User: What surface does this minibinder cover on its target, a DUF262 domain-containing protein from Desulfovibrio sp.?
Target: MRQWRGSWFHAQDRAYCLEQVLPRGFHRDLLPGERPLGAFVLPPFQRPSVWTVQQQVRLIESILDELPVPPYVVNKDLEDGYRYDRWLLDGQQRITAVLGFVNGEFPVRGLKFADVGKSDQAWFMNRPFHCLETELRDEMLLQDVYERLAYGGTPHQPPTCTVPGQGNTGSSTGRAAD
Starting binder: SDSEKRLVEFYLFYRRIFDAFLSAEDEEDLEEAYEEFAEELDEKGFSDRALEWFEEVYETFLRRIEEEEES

Backbone model:
């Protein structure tokens, strides 16, 4: 038996806060098929899917209740041209909810973000939002990781994937376009 | 390190739980998800702290669904 039950993906945990998802400049122009989402780039293979407003509100309520929010997964690529830097591999829905609330798109507990006191706004932006950071430079590998995260992992043969495979089930399909 | 790998595996497992609870439409859906993940969590042998965390997350989503149904 091959050891395909080993880790199919390598990432580092970064203890970031919500502020890290806010829009900031990119080191390069986005290519056709790429779309921005806050600080991140949605890959061209990103599938459209959206949470309802109620689901987005529940995410913000989890932050307000200080529940740990599941980490998002983002790629780092600091090599020539930054080609795959900040590609978002998972967490589009959670990030969309945070950006939507901060931009005033819906209220939570009766208040839109702009109407929350400045001290509480600062507190909110400092809530934990961990990142699992990969470091890949091959688009096929990036797409494979994305699909495994999206579908709870797909059984695979190790020779064609640098992320070790796992037969994982019960994953969410609720990823959204931009 | 082995500690980092286990932490990443726990985060990916927790993501499945969180998404399932967040997507539950009513208390019955939430309870069904809870039962399935409670069995898996026990089989994986996570720490007592992880079990307490799982229960806290469940109770939080349960309370929210109850409040939503009352409004």
């Amino acid at each position: 038996m091959r050891q395909w039950r080993g880790s199919w993906f390598h990432a580092q945990d970064r203890a970031y806060c919500l502020e890290q998802v806010l829009p900031r400049g990119f080191h390069r122009d986005l290519l056709p098929g790429e779309r921005p989402l806050g600080a991140f780039v949605l890959p061209p293979f990103q599938r459209p899917s959206v949470w309802t407003v109620q689901q987005q509100v529940r995410l913000i309520e989890s932050i307000l209740d200080e529940l740990p929010v599941p980490p998002y997964v983002v790629n780092k690529d600091l090599e020539d041209g930054y080609r795959y830097d900040r590609w978002l591999l998972d967490g589009q829905q959670r990030i969309t909810a945070v950006l939507g609330f901060v931009n005033g798109e819906f209220p939570v507990r009766g208040l839109k973000f702009a109407d929350v006191g400045k001290s509480d706004q600062a507190w909110f932006m400092n809530r934990p939002f961990h990142c699992l950071e990969t470091e890949l430079r091959d688009e096929m590998l990036l797409q494979d990781v994305y699909e495994r995260l999206a579908y709870g992992g797909t059984p695979h043969q190790p020779p064609t994937c640098t992320v070790p495979g796992q037969g994982n089930t019960g994953s969410s399909t609720g990823r959204a376009a931009d | 390190s082995d500690s980092e790998k286990r932490l990443v595996e726990f985060y990916l497992f927790y993501r499945r739980i969180f998404d399932a609870f967040l997507s539950a439409e009513d208390e019955e859906d939430l309870e069904e998800a809870y039962e399935e993940f409670a069995e898996e969590l026990d089989e994986k042998g996570f720490s007592d702290r992880a079990l307490e965390w799982f229960e806290e997350v469940y109770e939080t989503f349960l309370r929210r669904i109850e409040e939503e149904e009352e409004s």

Advisor: It covers a target helix running through Gln55, Arg58, Glu61 and Ser62, the adjoining loop from Leu67 to Pro71, and a patch around Phe9 and Leu132. The binder meets this surface with its first and third helices. Every structure and binding effect here is computed rather than measured.

User: Is binding better after the swap Y14S?

Advisor: No, it's predicted to be worse. In the binder's first helix, Tyr14 lies against target Pro68 and Pro70 and hydrogen-bonds to the Pro68 backbone. Serine only grazes Pro70, probably being too short for either job. The starting design remains the parent sequence.

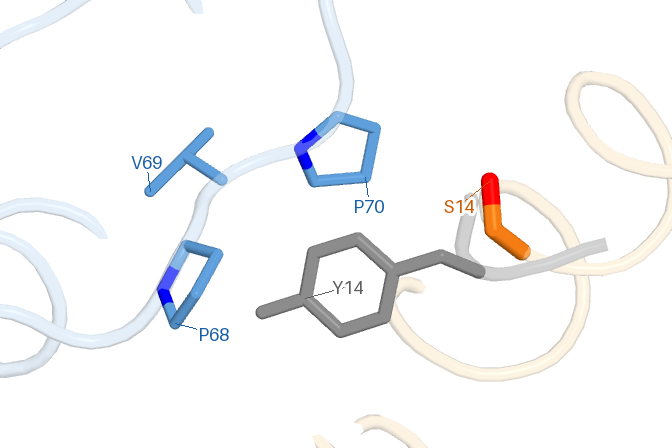
Y14S, with the old side chain gray, the new one orange, and target Pro68, Val69 and Pro70 blue. Here and below, any dashes link polar atoms that lie close in one sampled model; the description keeps to bonds found in a majority of the models.

User: Rank V57D/F61E against the parent sequence: which binds more strongly?

Advisor: The parent, by a wide predicted margin. In the third helix, Val57 rests on target Leu67, while Phe61 brushes Ser62 and Leu67. The mutant has no reliable modelled placement, but two carboxylates beside a leucine would plausibly be costly to bury.

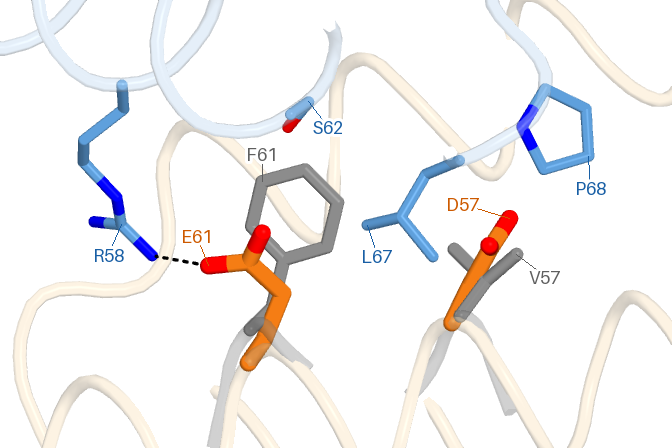
V57D/F61E near target Arg58, Ser62, Leu67 and Pro68.

User: Does L22G/R64K make the association less stable?

Advisor: Yes, far less stable in the prediction. Binder Leu22 nestles among target Trp51, Gln55, Arg58 and Leu59, and binder Arg64 forms salt bridges with Glu61 and Asp65. No trustworthy complex emerges for the mutant. Glycine removes a well-surrounded side chain and tends to weaken helices, so it is the likelier culprit, though neither swap is tested alone.

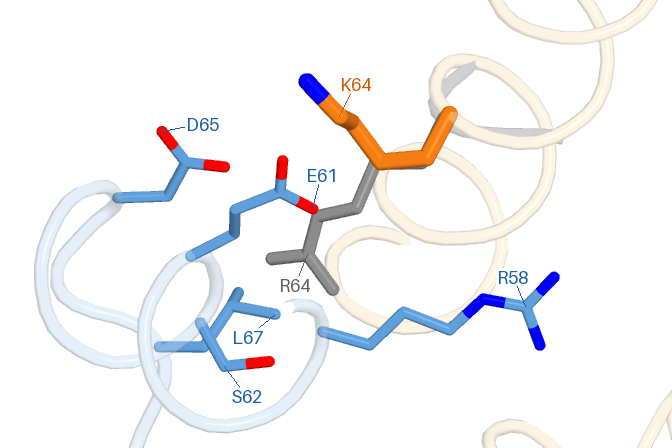
R64K, laid onto the parent's pose, near target Glu61, Ser62 and Asp65.

User: Is binding better after Y11L?

Advisor: Not better; it's predicted to be about unchanged. Tyr11, in the first helix, touches target Pro71 and Leu132. Leucine keeps only Pro71 as the binder shifts, suggesting the ring is dispensable here. The parent sequence stays.

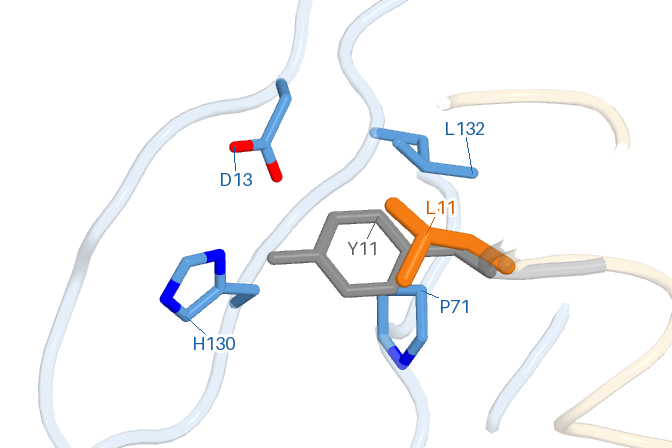
Y11L near target Pro71, His130 and Leu132.

User: Which binds more strongly, A24Y/F61V or the parent?

Advisor: The parent is predicted to be much stronger. Binder loop position 24 keeps its backbone hydrogen bond to target Arg58, but Val61 loses phenylalanine's light touch on Ser62 and Leu67. The binder moves, bringing its Arg15 near the target's like-charged Arg94. That repulsion may contribute, as might losing Phe61's support within the binder.

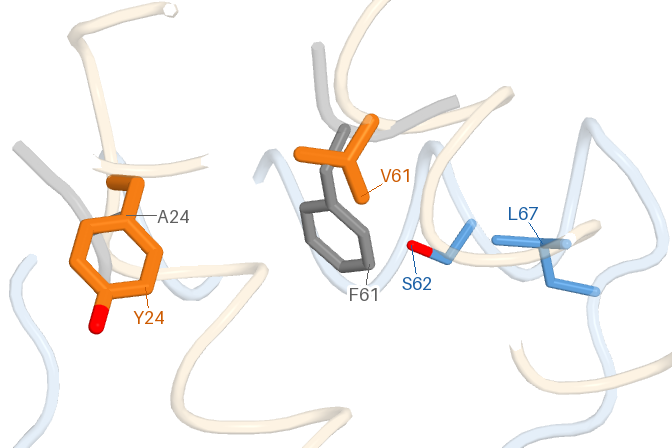
A24Y/F61V, with target Ser62 and Leu67.

User: Does R16Q/L22Y destabilize the association?

Advisor: Yes, the computed loss is large. Binder position 16 has no lasting target contact in either form. Tyr22 touches Arg58 and hydrogen-bonds to the Leu59 backbone, but gives up leucine's contacts with Trp51 and Gln55. Binder Ser23 and Ala24 also lose their hydrogen bonds, so the ring may be too bulky for this site.

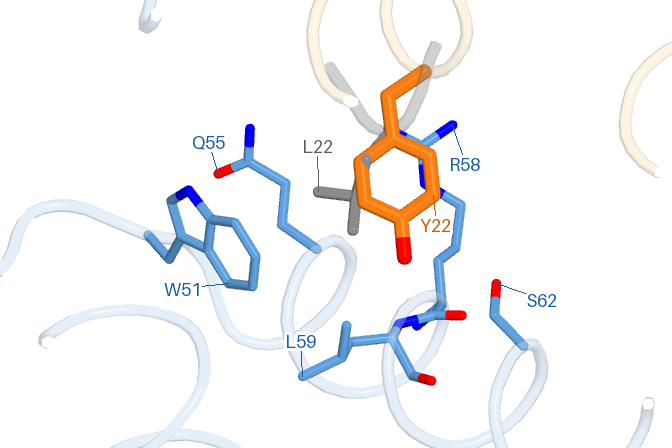
L22Y among target Trp51, Gln55, Arg58 and Leu59.

User: Does V8A improve binding?

Advisor: No, predicted binding is much the same. Early in the first helix, Val8 touches target Phe9 and Leu132. Alanine retains only Phe9 in a shifted pose, again suggesting Leu132 contributes little. The parent is kept.

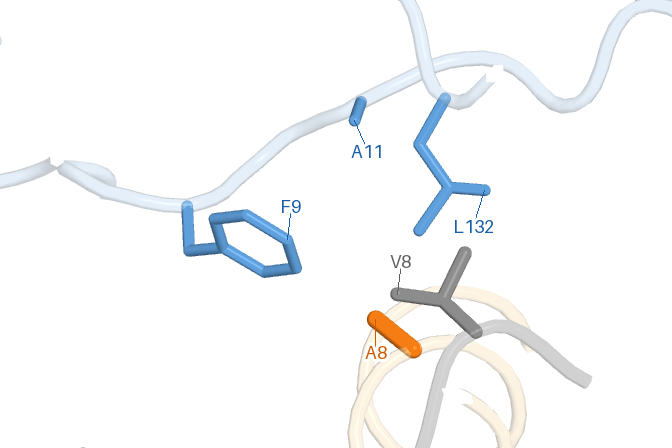
V8A near target Phe9, Ala11 and Leu132.

User: How does W53F rank against the parent?

Advisor: The mutant appears stronger in the prediction and becomes the parent sequence. Both rings lie against target Pro68 from the third helix. The binder shifts, and its Arg15 gains contact with target Arg94. The smaller ring may allow better seating, though the contacts don't clearly explain the gain.

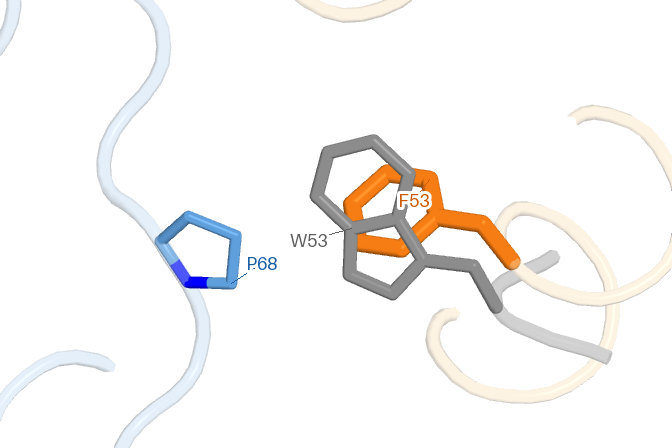
W53F beside target Pro68.

User: Does R49E make the association less stable?

Advisor: No, modelled stability is about the same. Neither residue at this third-helix position holds on to the target, which probably explains why reversing the charge matters little despite a shift in pose. The swap isn't kept.

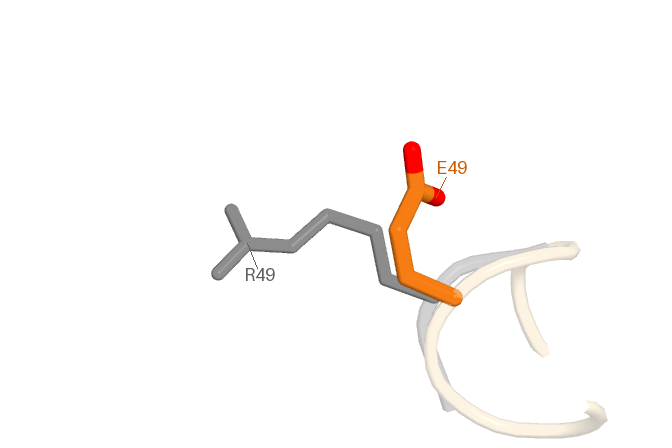
R49E, with no target residue close enough to draw.

User: Is binding better after R15I/D19N?

Advisor: Better, yes, as predicted, and both swaps carry forward. In the first helix, Arg15 has a salt bridge to target Asp90 and a hydrogen bond to the Leu149 backbone, while Asp19 pairs with Arg94. All three go. Ile15 sits against Pro70, Pro71 and Arg94, and Asn19 just skims Trp51 and Arg94. Nonpolar contact with the prolines, without a positive charge beside Arg94, may outweigh the lost bonds, but the swaps' shares can't be separated.

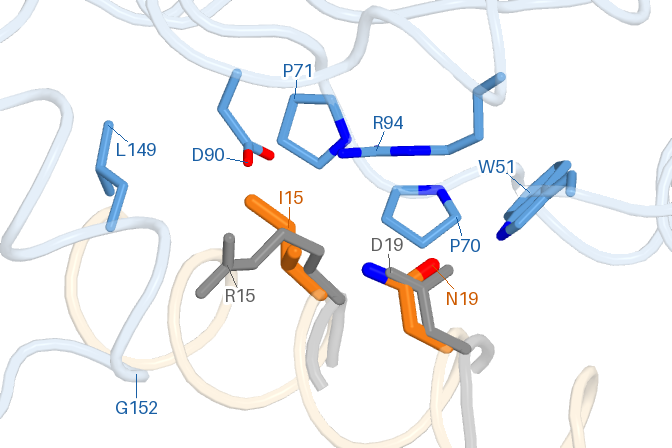
R15I/D19N near target Trp51, Pro70, Pro71, Asp90 and Arg94.

User: Rank Y14W/S23A against this parent.

Advisor: The parent is expected to bind far more strongly. Trp14 spreads across target Pro68 through Pro71 but lacks tyrosine's backbone hydrogen bond, and Ala23 cannot make serine's bond to Gln55. Binder Leu7, Tyr11 and Leu12 lose their links to Asp13, His130 and Phe9, respectively, so the larger ring may displace the helix.

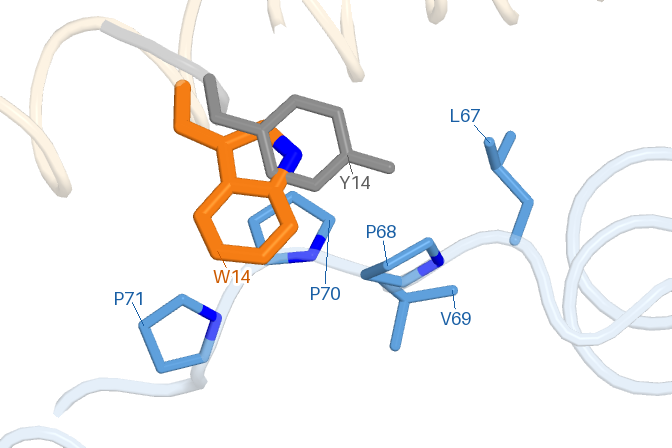
Y14W against the target loop from Leu67 to Pro71.

User: Does S23A/R64I make the association less stable?

Advisor: No, it's predicted to become more stable, and this mutant is the new parent sequence. Ala23 again gives up the Gln55 hydrogen bond. In the third helix, Ile64 trades arginine's salt bridges to target Glu61 and Asp65, and its hydrogen bond to Ser62, for close contact with Arg58, Glu61 and Ser62. Binder Ile65 also reaches Arg58. Covering the carbon-rich stems of these charged residues may pay better than exposed ion pairs, although neither swap is isolated.

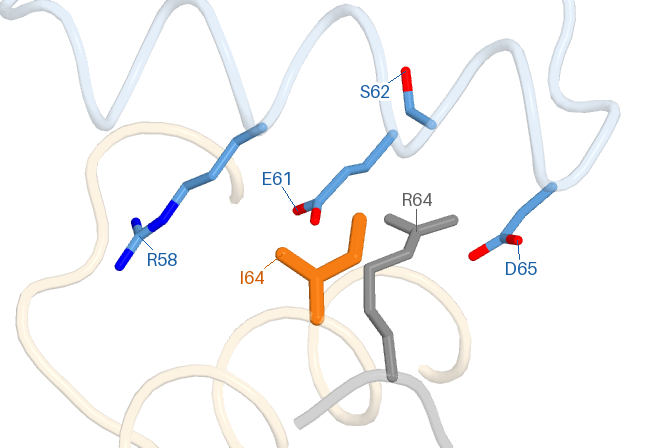
R64I near target Arg58, Glu61, Ser62 and Asp65.

User: Is binding better after Y14W/T60V?

Advisor: No, the prediction is worse. Val60 touches target Asp65 and Leu67 just as threonine does. Trp14 again lacks the hydrogen bond to Pro68, and binder Tyr11 and Leu12 again let go of His130 and Phe9. The repeated pattern points toward tryptophan, without proving it.

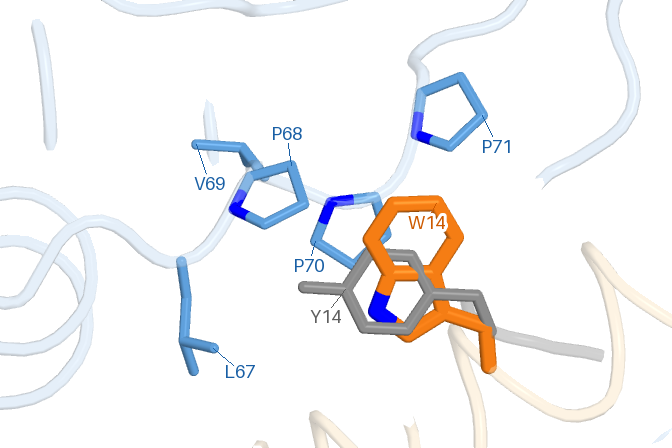
Y14W beside target Pro68, Val69, Pro70 and Pro71.

User: Which is stronger, R16K/E32R or the parent?

Advisor: Neither; their predicted binding looks equivalent, so the parent stays. Binder Arg16 by now hydrogen-bonds to the target's Gly152 backbone, whereas lysine rests against Gly153 and Thr154. Either long, flexible side chain seems to suit this edge. Position 32, in the second helix, stays clear of the target.

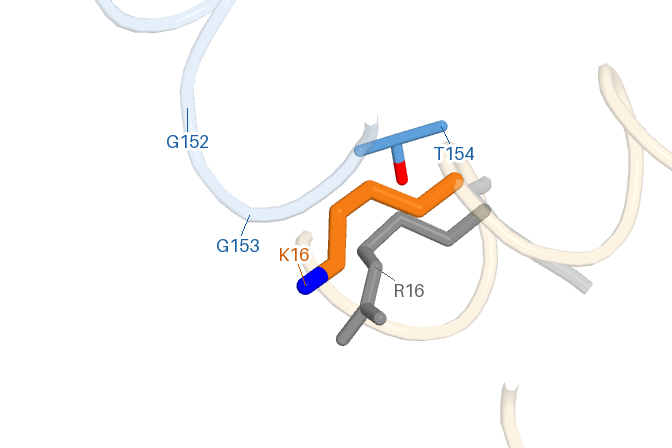
R16K near target Gly152, Gly153 and Thr154.

User: Does A33L destabilize the association?

Advisor: No, computed stability hardly changes, and the swap is dropped. Neither side chain at this second-helix position engages the target consistently. Elsewhere, binder Tyr11 gains contact with Asp13 and Arg16 loses its bond to Gly152, with no evident net effect.

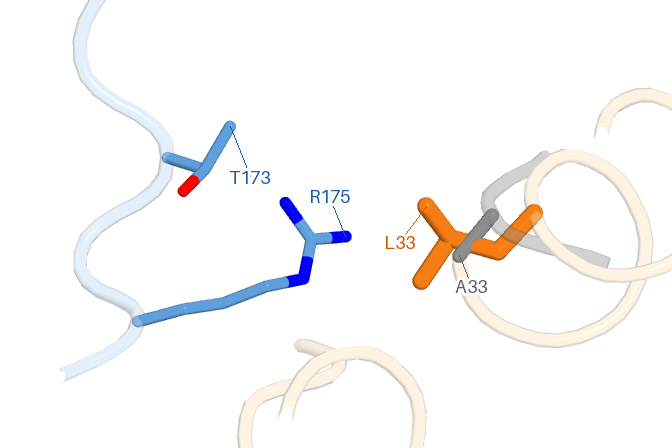
A33L, with target Thr173 and Arg175.

User: Is binding better after I15V/E25Q?

Advisor: Not better; the prediction is about level. Val15 loses target Pro71 but keeps Pro70 and Arg94, so a smaller branched side chain seems sufficient. Binder loop position 25 only brushes Arg58, charged or not. The parent stands.

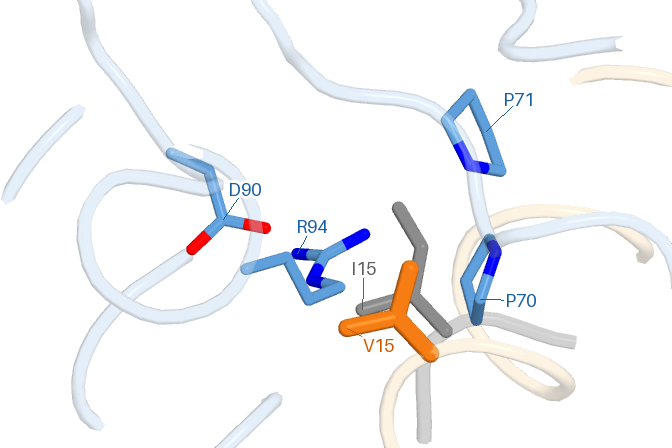
I15V near target Pro70, Pro71, Asp90 and Arg94.

User: Which design comes out best overall?

Advisor: The one carrying R15I/D19N/S23A/W53F/R64I. It is predicted to bind far better than the start, with a confidently modelled interface.
Final binder: SDSEKRLVEFYLFYIRIFNAFLAAEDEEDLEEAYEEFAEELDEKGFSDRALEFFEEVYETFLRIIEEEEES

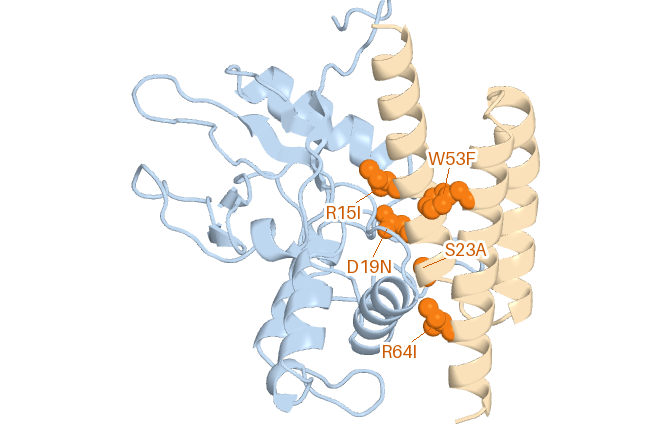
The final complex, with the target pale blue, the binder pale orange, and side chains that differ from the start as orange spheres.

User: What does this target want from a binder?

Advisor: The predictions favor a largely nonpolar face with carefully sized side chains. Along the target's proline-rich loop, they favor binder Tyr14 for its backbone hydrogen bond to Pro68, isoleucine or valine at 15, and phenylalanine over tryptophan at 53, with Val57 covering Leu67. Against the target helix, they favor Leu22 between Trp51 and Leu59, and Ile64 across Arg58, Glu61 and Ser62. Binder Phe18 and the Glu68 salt bridge to Arg58 persist, though neither is varied. Positions 8, 11, 16, 25, 32, 33 and 49 tolerate the swaps tried.

They disfavor serine at 14 and, on evidence from paired swaps only, tryptophan at 14, glycine or tyrosine at 22, acids at 57 and 61, and A24Y/F61V. Salt bridges need not be preserved for their own sake: both mutants that exchange them for isoleucine contacts improve predicted binding.